# Sequence changes in an antibody Fv designed against a bacterial aldolase

The target was 2,4-dihydroxyhept-2-ene-1,7-dioic acid aldolase from Alphaproteobacteria.

Target sequence: MQEATTHFATDDGQKYLTQLCKHFAHKIDVEQTGDRAELRFSCGTGYLQATPDGLSIRARSPGEADLDDTKSVIESHLLRFAFREEPGSLHWQAAG

Starting Fv, numbered sequentially along each chain: VH: EVQLVQSGAEVKKPGESLKISCKGSGYTFTDYWIGWVRQMPGKGLEWMGIINPRNSDIRYSPSFQGQVTISADKSITTAYLQWSSLKASDTAMYYCARIQYRYVFLYWGQGTLVTVSS VL: DIVMTQTPLSSPVTLGQPASISCRSSQSVEYEFDDPYLSWLQQRPGQPPRLLIYDASNRASGVPDRFSGSGAGTDFTLKISRVEAEDVGVYYCMQELRFPLTFGGGTKVEIK

All structures and effects on binding described here were computed, not measured.

## Mutant 1

Changing heavy Arg54 to Glu, heavy Gln100 to Tyr and light Tyr54 to Ile greatly reduced predicted binding. In the parent sequence, heavy Arg54 hydrogen-bonded to target Ser89, Leu90 and His91, while heavy Gln100 and light Tyr54 lay against target Phe83. The mutant could not be placed reliably, so its contacts were unknown.

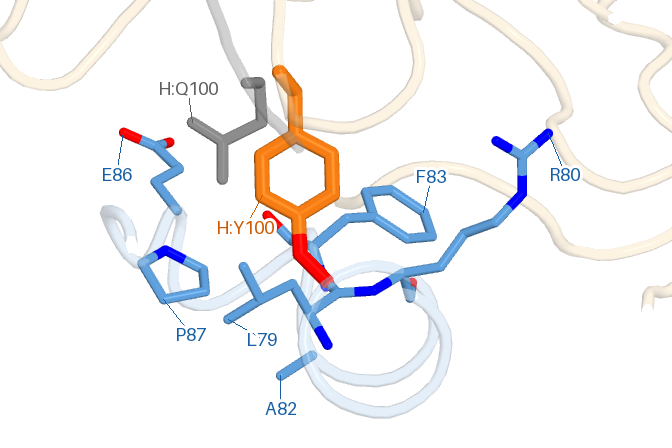
Heavy Gln100 (gray, old) to Tyr (orange, new), with target Phe83, Glu86 and Pro87 (blue). Here and below, any dashes link polar atoms that lie close in one sampled model; the description keeps to bonds found in a majority of the models.

## Mutant 2

Predicted binding was reduced by heavy Gln100 to Val, heavy Tyr101 to His and light Asp34 to Gly. In CDR-H3, Val100 still met target Phe83 but could not reproduce glutamine's hydrogen bond to the target Pro87 backbone. Although heavy His101 formed new hydrogen bonds, the Fv shifted and heavy Arg54 lost its bonds to target Ser89 and Leu90, perhaps outweighing the gains.

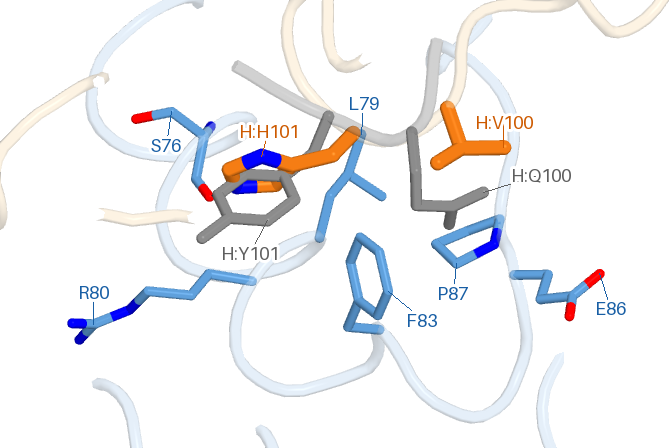
Heavy Tyr101 to His and Gln100 to Val, with target Ser76, Phe83 and Pro87.

## Mutant 3

On its own, heavy Tyr101 to His sharply reduced predicted binding. The tyrosine had covered target Leu79, Arg80 and Phe83 and hydrogen-bonded to Arg80. No dependable complex emerged, but the smaller ring may have covered this helical surface poorly in an otherwise unchanged loop.

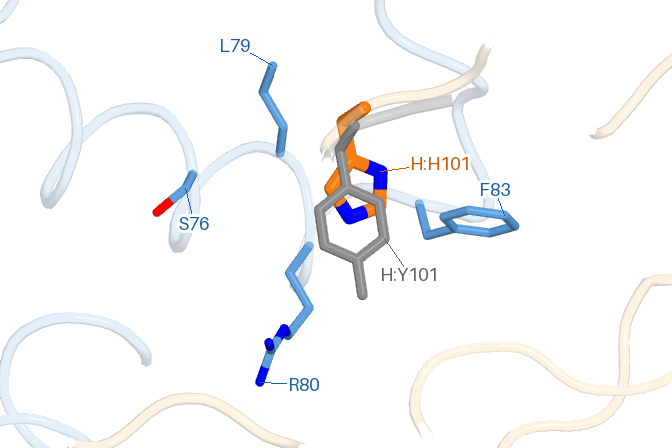
Heavy Tyr101 to His, with target Leu79, Arg80 and Phe83.

## Mutant 4

Heavy Gln100 to Leu, heavy Tyr101 to Trp and light Asp34 to Ser together left predicted binding much reduced. Leucine lacked the amide that had bonded to target Pro87, and tryptophan possibly crowded the target helix, although the model was too uncertain to show this.

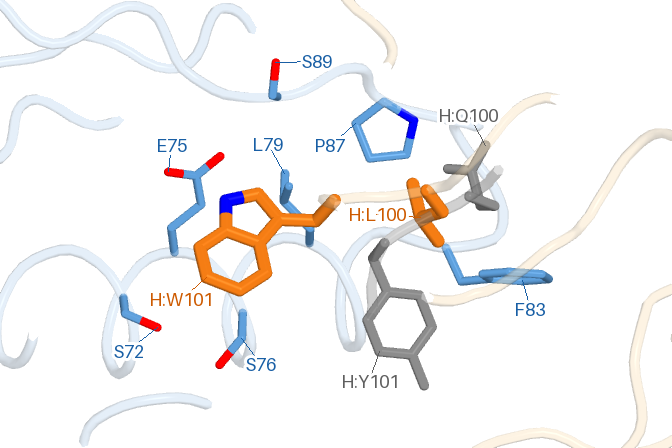
Heavy Tyr101 to Trp and Gln100 to Leu, with target Leu79, Phe83 and Pro87.

## Mutant 5

A large reduction in predicted binding followed heavy Asp31 to Asn, heavy Arg54 to Tyr, heavy Arg98 to Lys and light Asp35 to Gln. Heavy Asp31 and Arg54 had both hydrogen-bonded to target His91, and heavy Arg98 had formed a salt bridge with target Glu86. Without a credible structure, the fate of these polar contacts was unclear.

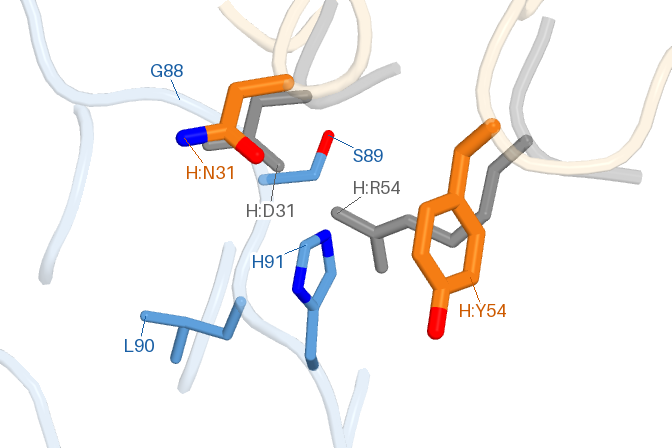
Heavy Asp31 to Asn and Arg54 to Tyr, with target Ser89, Leu90 and His91.

## Mutant 6

With heavy Arg98 to Glu, heavy Tyr101 to Arg, heavy Arg102 to Asn and light Phe33 to Tyr, predicted binding was greatly reduced. The binding mode was unresolved. In the parent geometry, heavy Glu98 would have faced target Glu86 and heavy Arg101 target Arg80, suggesting repulsion between like charges.

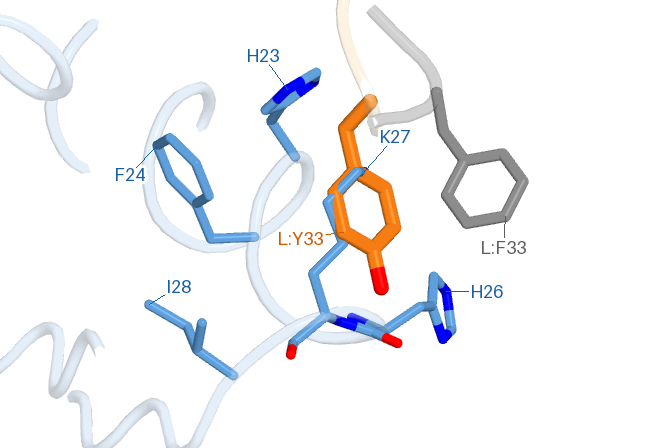
Light Phe33 to Tyr, overlaid on the parent pose, with target His23, Phe24 and Lys27.

## Mutant 7

Combining heavy Gln100 to Ala with light Glu32 to Ser, Pro36 to Leu and Ser61 to Arg strongly reduced predicted binding. The light residues had only grazed the target, whereas heavy Gln100 had engaged target Phe83, Glu86 and Pro87. Its truncation was a plausible cause, though no trustworthy model was obtained.

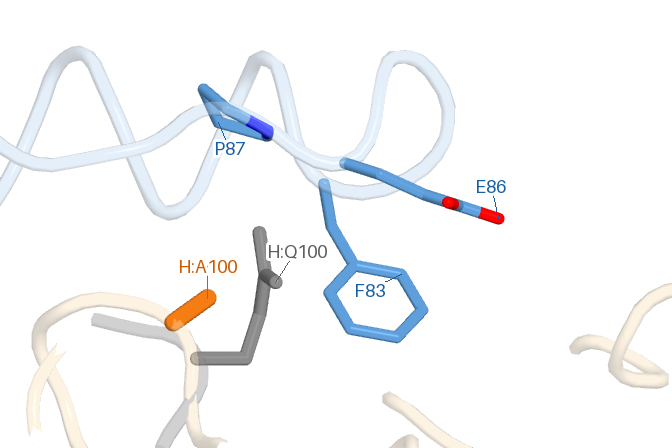
Heavy Gln100 to Ala, with target Phe83, Glu86 and Pro87.

## Mutant 8

Predicted binding was much reduced by heavy Tyr32 to Arg, heavy Tyr101 to Ala, heavy Arg102 to Ser and light Tyr37 to Phe. The tyrosines had hydrogen-bonded to target Arg80 and the backbone of target Glu86 and Gly88. Losing their hydroxyls may have contributed, but the mutant's placement was uncertain.

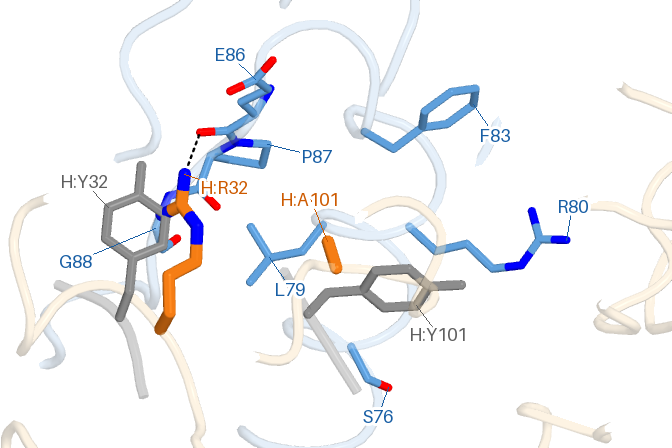
Heavy Tyr32 to Arg and Tyr101 to Ala, with target Arg80, Glu86 and Gly88.

## Mutant 9

Heavy Asp57 to Val, heavy Tyr101 to His, heavy Arg102 to Lys and light Ala60 to Leu severely reduced predicted binding. Heavy Asp57 and light Ala60 had made little or no target contact, and heavy Arg102 had rested on target Ser76. The new interface was undefined, but mutant 3 suggested that the histidine could account for the loss.

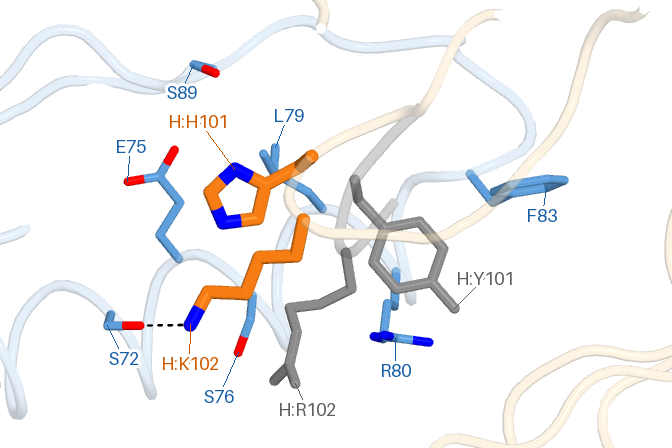
Heavy Tyr101 to His and Arg102 to Lys, with target Ser76, Leu79 and Arg80.

## Mutant 10

The single change of heavy Gln100 to Trp greatly reduced predicted binding. Glutamine had fitted against target Phe83 and Glu86 while bonding to the adjacent backbone. A rigid indole was probably too bulky there, although no reliable structure confirmed this.

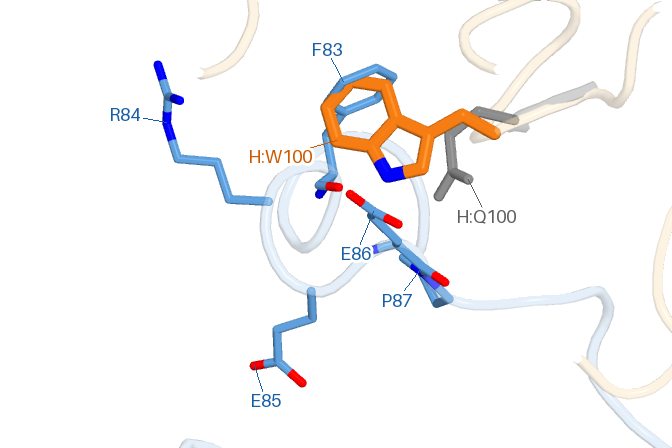
Heavy Gln100 to Trp, overlaid on the parent pose, with target Phe83, Glu86 and Pro87.

## Mutant 11

Heavy Gln100 to His also left predicted binding sharply reduced, with no well-defined complex. Polarity alone thus seemed insufficient, and glutamine's flexible reach toward the target backbone may have mattered.

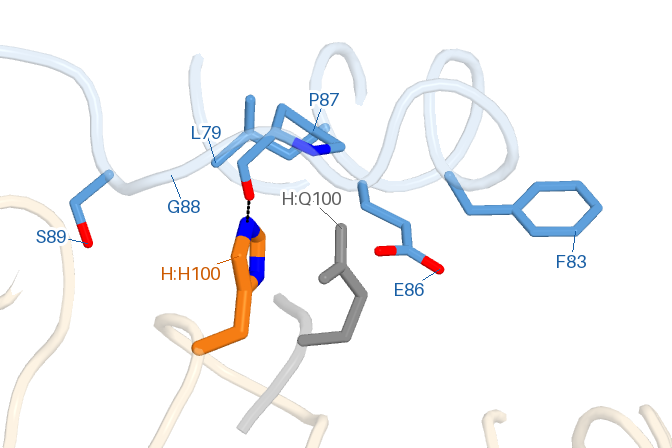
Heavy Gln100 to His, with target Phe83, Glu86 and Pro87.

## Mutant 12

Changing heavy Val104 to Thr, heavy Leu106 to Ser and light Glu32 to Arg strongly reduced predicted binding. Heavy Val104 had touched target Phe83, and heavy Leu106 target Glu86. Polar replacements plausibly weakened this packing, but the new contacts could not be established.

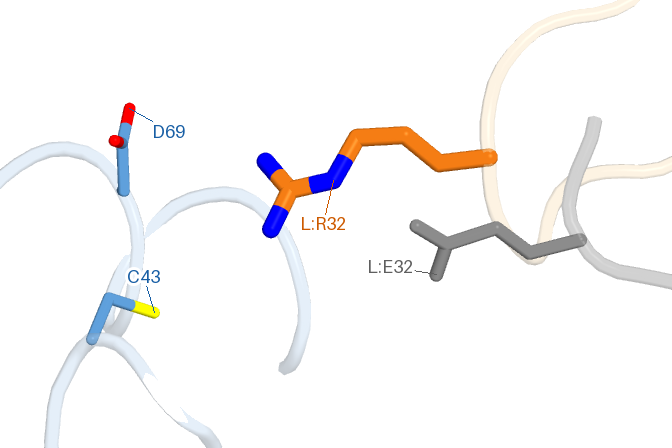
Light Glu32 to Arg, with target Cys43 and Asp69.

## Mutant 13

Heavy Tyr32 to His, light Phe33 to Tyr and light Pro36 to Val improved predicted binding, and this mutant replaced the starting Fv as the parent sequence. In CDR-L1, Phe33 had met only target Lys27. Tyr33 also reached target Phe24, Ile28, Phe41 and Val73, a hydrophobic patch suited to an aromatic ring, and its backbone bonded to target His23.

Nearby, light Asp34 gained a salt bridge with target Lys27, and light Asp35 a hydrogen bond to target His77. These gains apparently outweighed the loss of hydrogen bonds from heavy position 32 and of contact between light Tyr37 and target Arg80, though no single change could be credited.

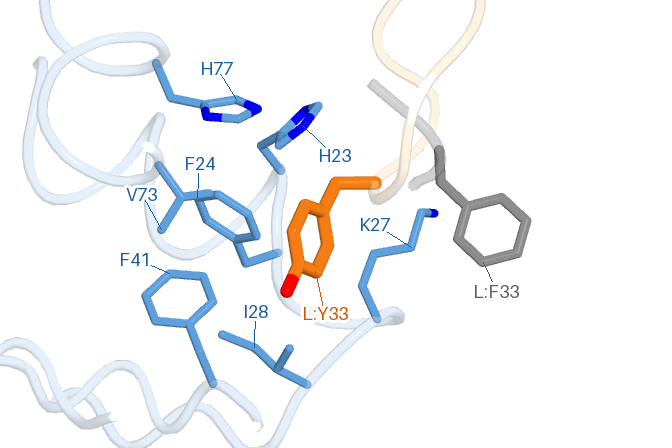
Light Phe33 to Tyr, with the earlier binder overlaid on the mutant pose beside target Phe24, Ile28, Phe41 and Val73.

## Mutant 14

Heavy Ile99 to Gly, heavy Tyr101 to Phe, heavy Leu106 to Ser and light Tyr33 to Phe greatly reduced predicted binding. Both phenylalanines preserved the packing of the tyrosines, although the bond to target His23 disappeared. Heavy Ser106 lost leucine's contacts with target Phe83 and Glu86, the Fv moved, and heavy Gln100 disengaged from the same residues. A loosened CDR-H3 was one possible explanation.

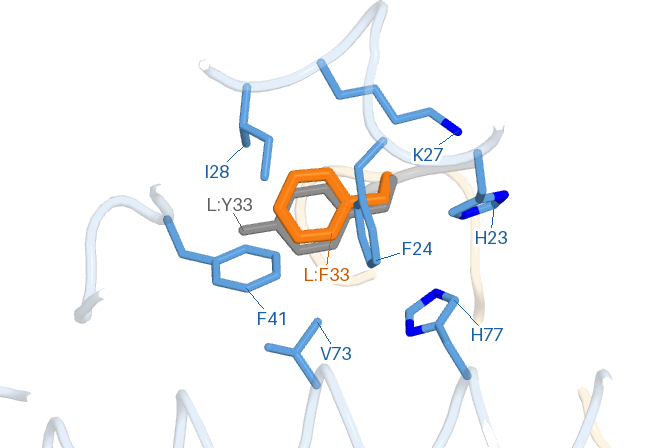
Light Tyr33 to Phe, with target His23, Phe24 and Phe41.

## Mutant 15

Light Asp35 to Gly alone produced a large reduction in predicted binding. The aspartate had hydrogen-bonded to target His23 and His77 and formed a salt bridge with target Arg80, which glycine merely brushed. A new bond from the light Tyr33 backbone to target His77 apparently could not replace a carboxylate among these donors.

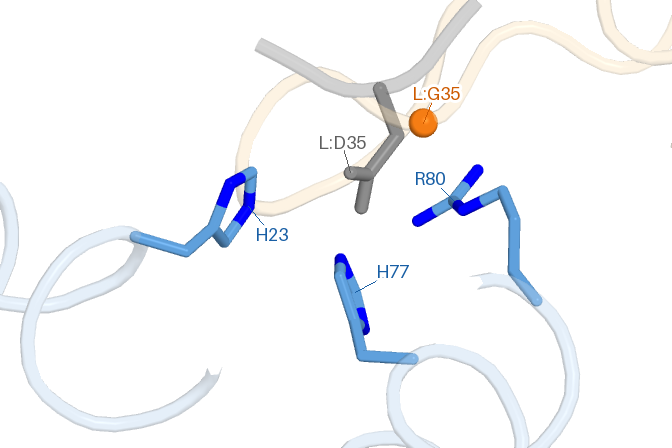
Light Asp35 to Gly, with target His23, His77 and Arg80.

## Mutant 16

With heavy Ile99 to Ala, heavy Tyr101 to His, heavy Arg102 to Pro and light Arg98 to Gln, predicted binding was improved, and all four changes entered the parent sequence. Heavy His101 lay against target Ser76 and Leu79, leaving Arg80 and Phe83, while heavy Gln100 switched its hydrogen bond from the backbone of target Pro87 to that of Phe83. The other changed residues made no stable target contact. Given mutant 3, the alanine and proline may have reshaped the loop to accommodate histidine.

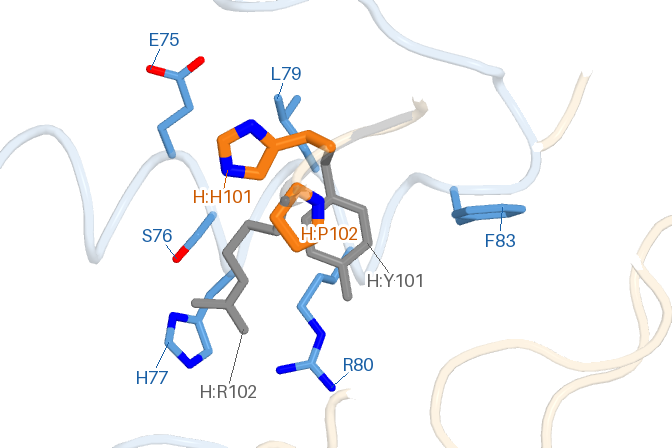
Heavy Tyr101 to His and Arg102 to Pro, with target Ser76, Leu79 and Arg80.

## Mutant 17

Light Tyr31 to Gly improved predicted binding and was retained. Neither residue contacted the target consistently, so the effect seemed indirect. Light Tyr37 regained target Arg80 and light Leu51 reached target Phe83, while light Asp34 lost its packing against target Lys27. Glycine perhaps allowed CDR-L1 to settle differently.

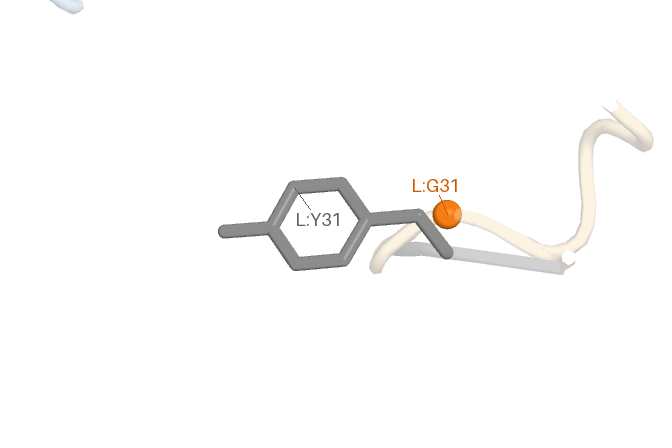
Light Tyr31 to Gly, with no target residue near enough to be drawn.

## The final design and the target's preferences

Mutant 17, carrying the changes of mutants 13 and 16, was the best design, with predicted binding greatly improved over the start.

Final sequence: VH: EVQLVQSGAEVKKPGESLKISCKGSGYTFTDHWIGWVRQMPGKGLEWMGIINPRNSDIRYSPSFQGQVTISADKSITTAYLQWSSLKASDTAMYYCARAQHPYVFLYWGQGTLVTVSS VL: DIVMTQTPLSSPVTLGQPASISCRSSQSVEGEYDDVYLSWLQQRPGQPPRLLIYDASNRASGVPDRFSGSGAGTDFTLKISRVEAEDVGVYYCMQELQFPLTFGGGTKVEIK

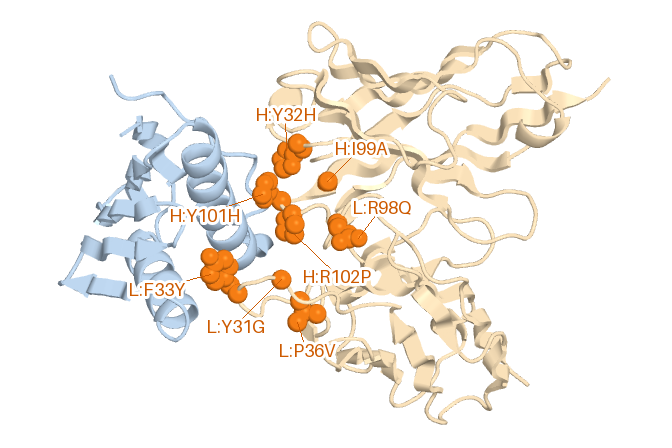
The final complex, with the target pale blue, the binder pale orange and changed side chains as orange spheres.

In the light chain, the predictions favored an aromatic residue at 33, here tyrosine, against target Phe24, Phe41 and Val73. Acidic side chains at light 34, 35 and 55 complemented target Lys27, His77 and Arg80, with the clearest evidence for Asp35. Glycine was preferred to tyrosine at light 31.

In the heavy chain, they favored Gln100 bonding to the target backbone and hydrophobic Val104 and Leu106 around target Phe83. Heavy Asp31 and Arg54 supplied hydrogen bonds along target Ser89 to His91, and heavy Tyr107 to target Glu86. Heavy His101 was favored only alongside Ala99, Pro102 and the other retained changes.

The predictions argued against replacing heavy Gln100 or removing the light Asp35 side chain. Less directly, they disfavored small polar residues at heavy 104 and 106, and like charges facing target Arg80 or Glu86.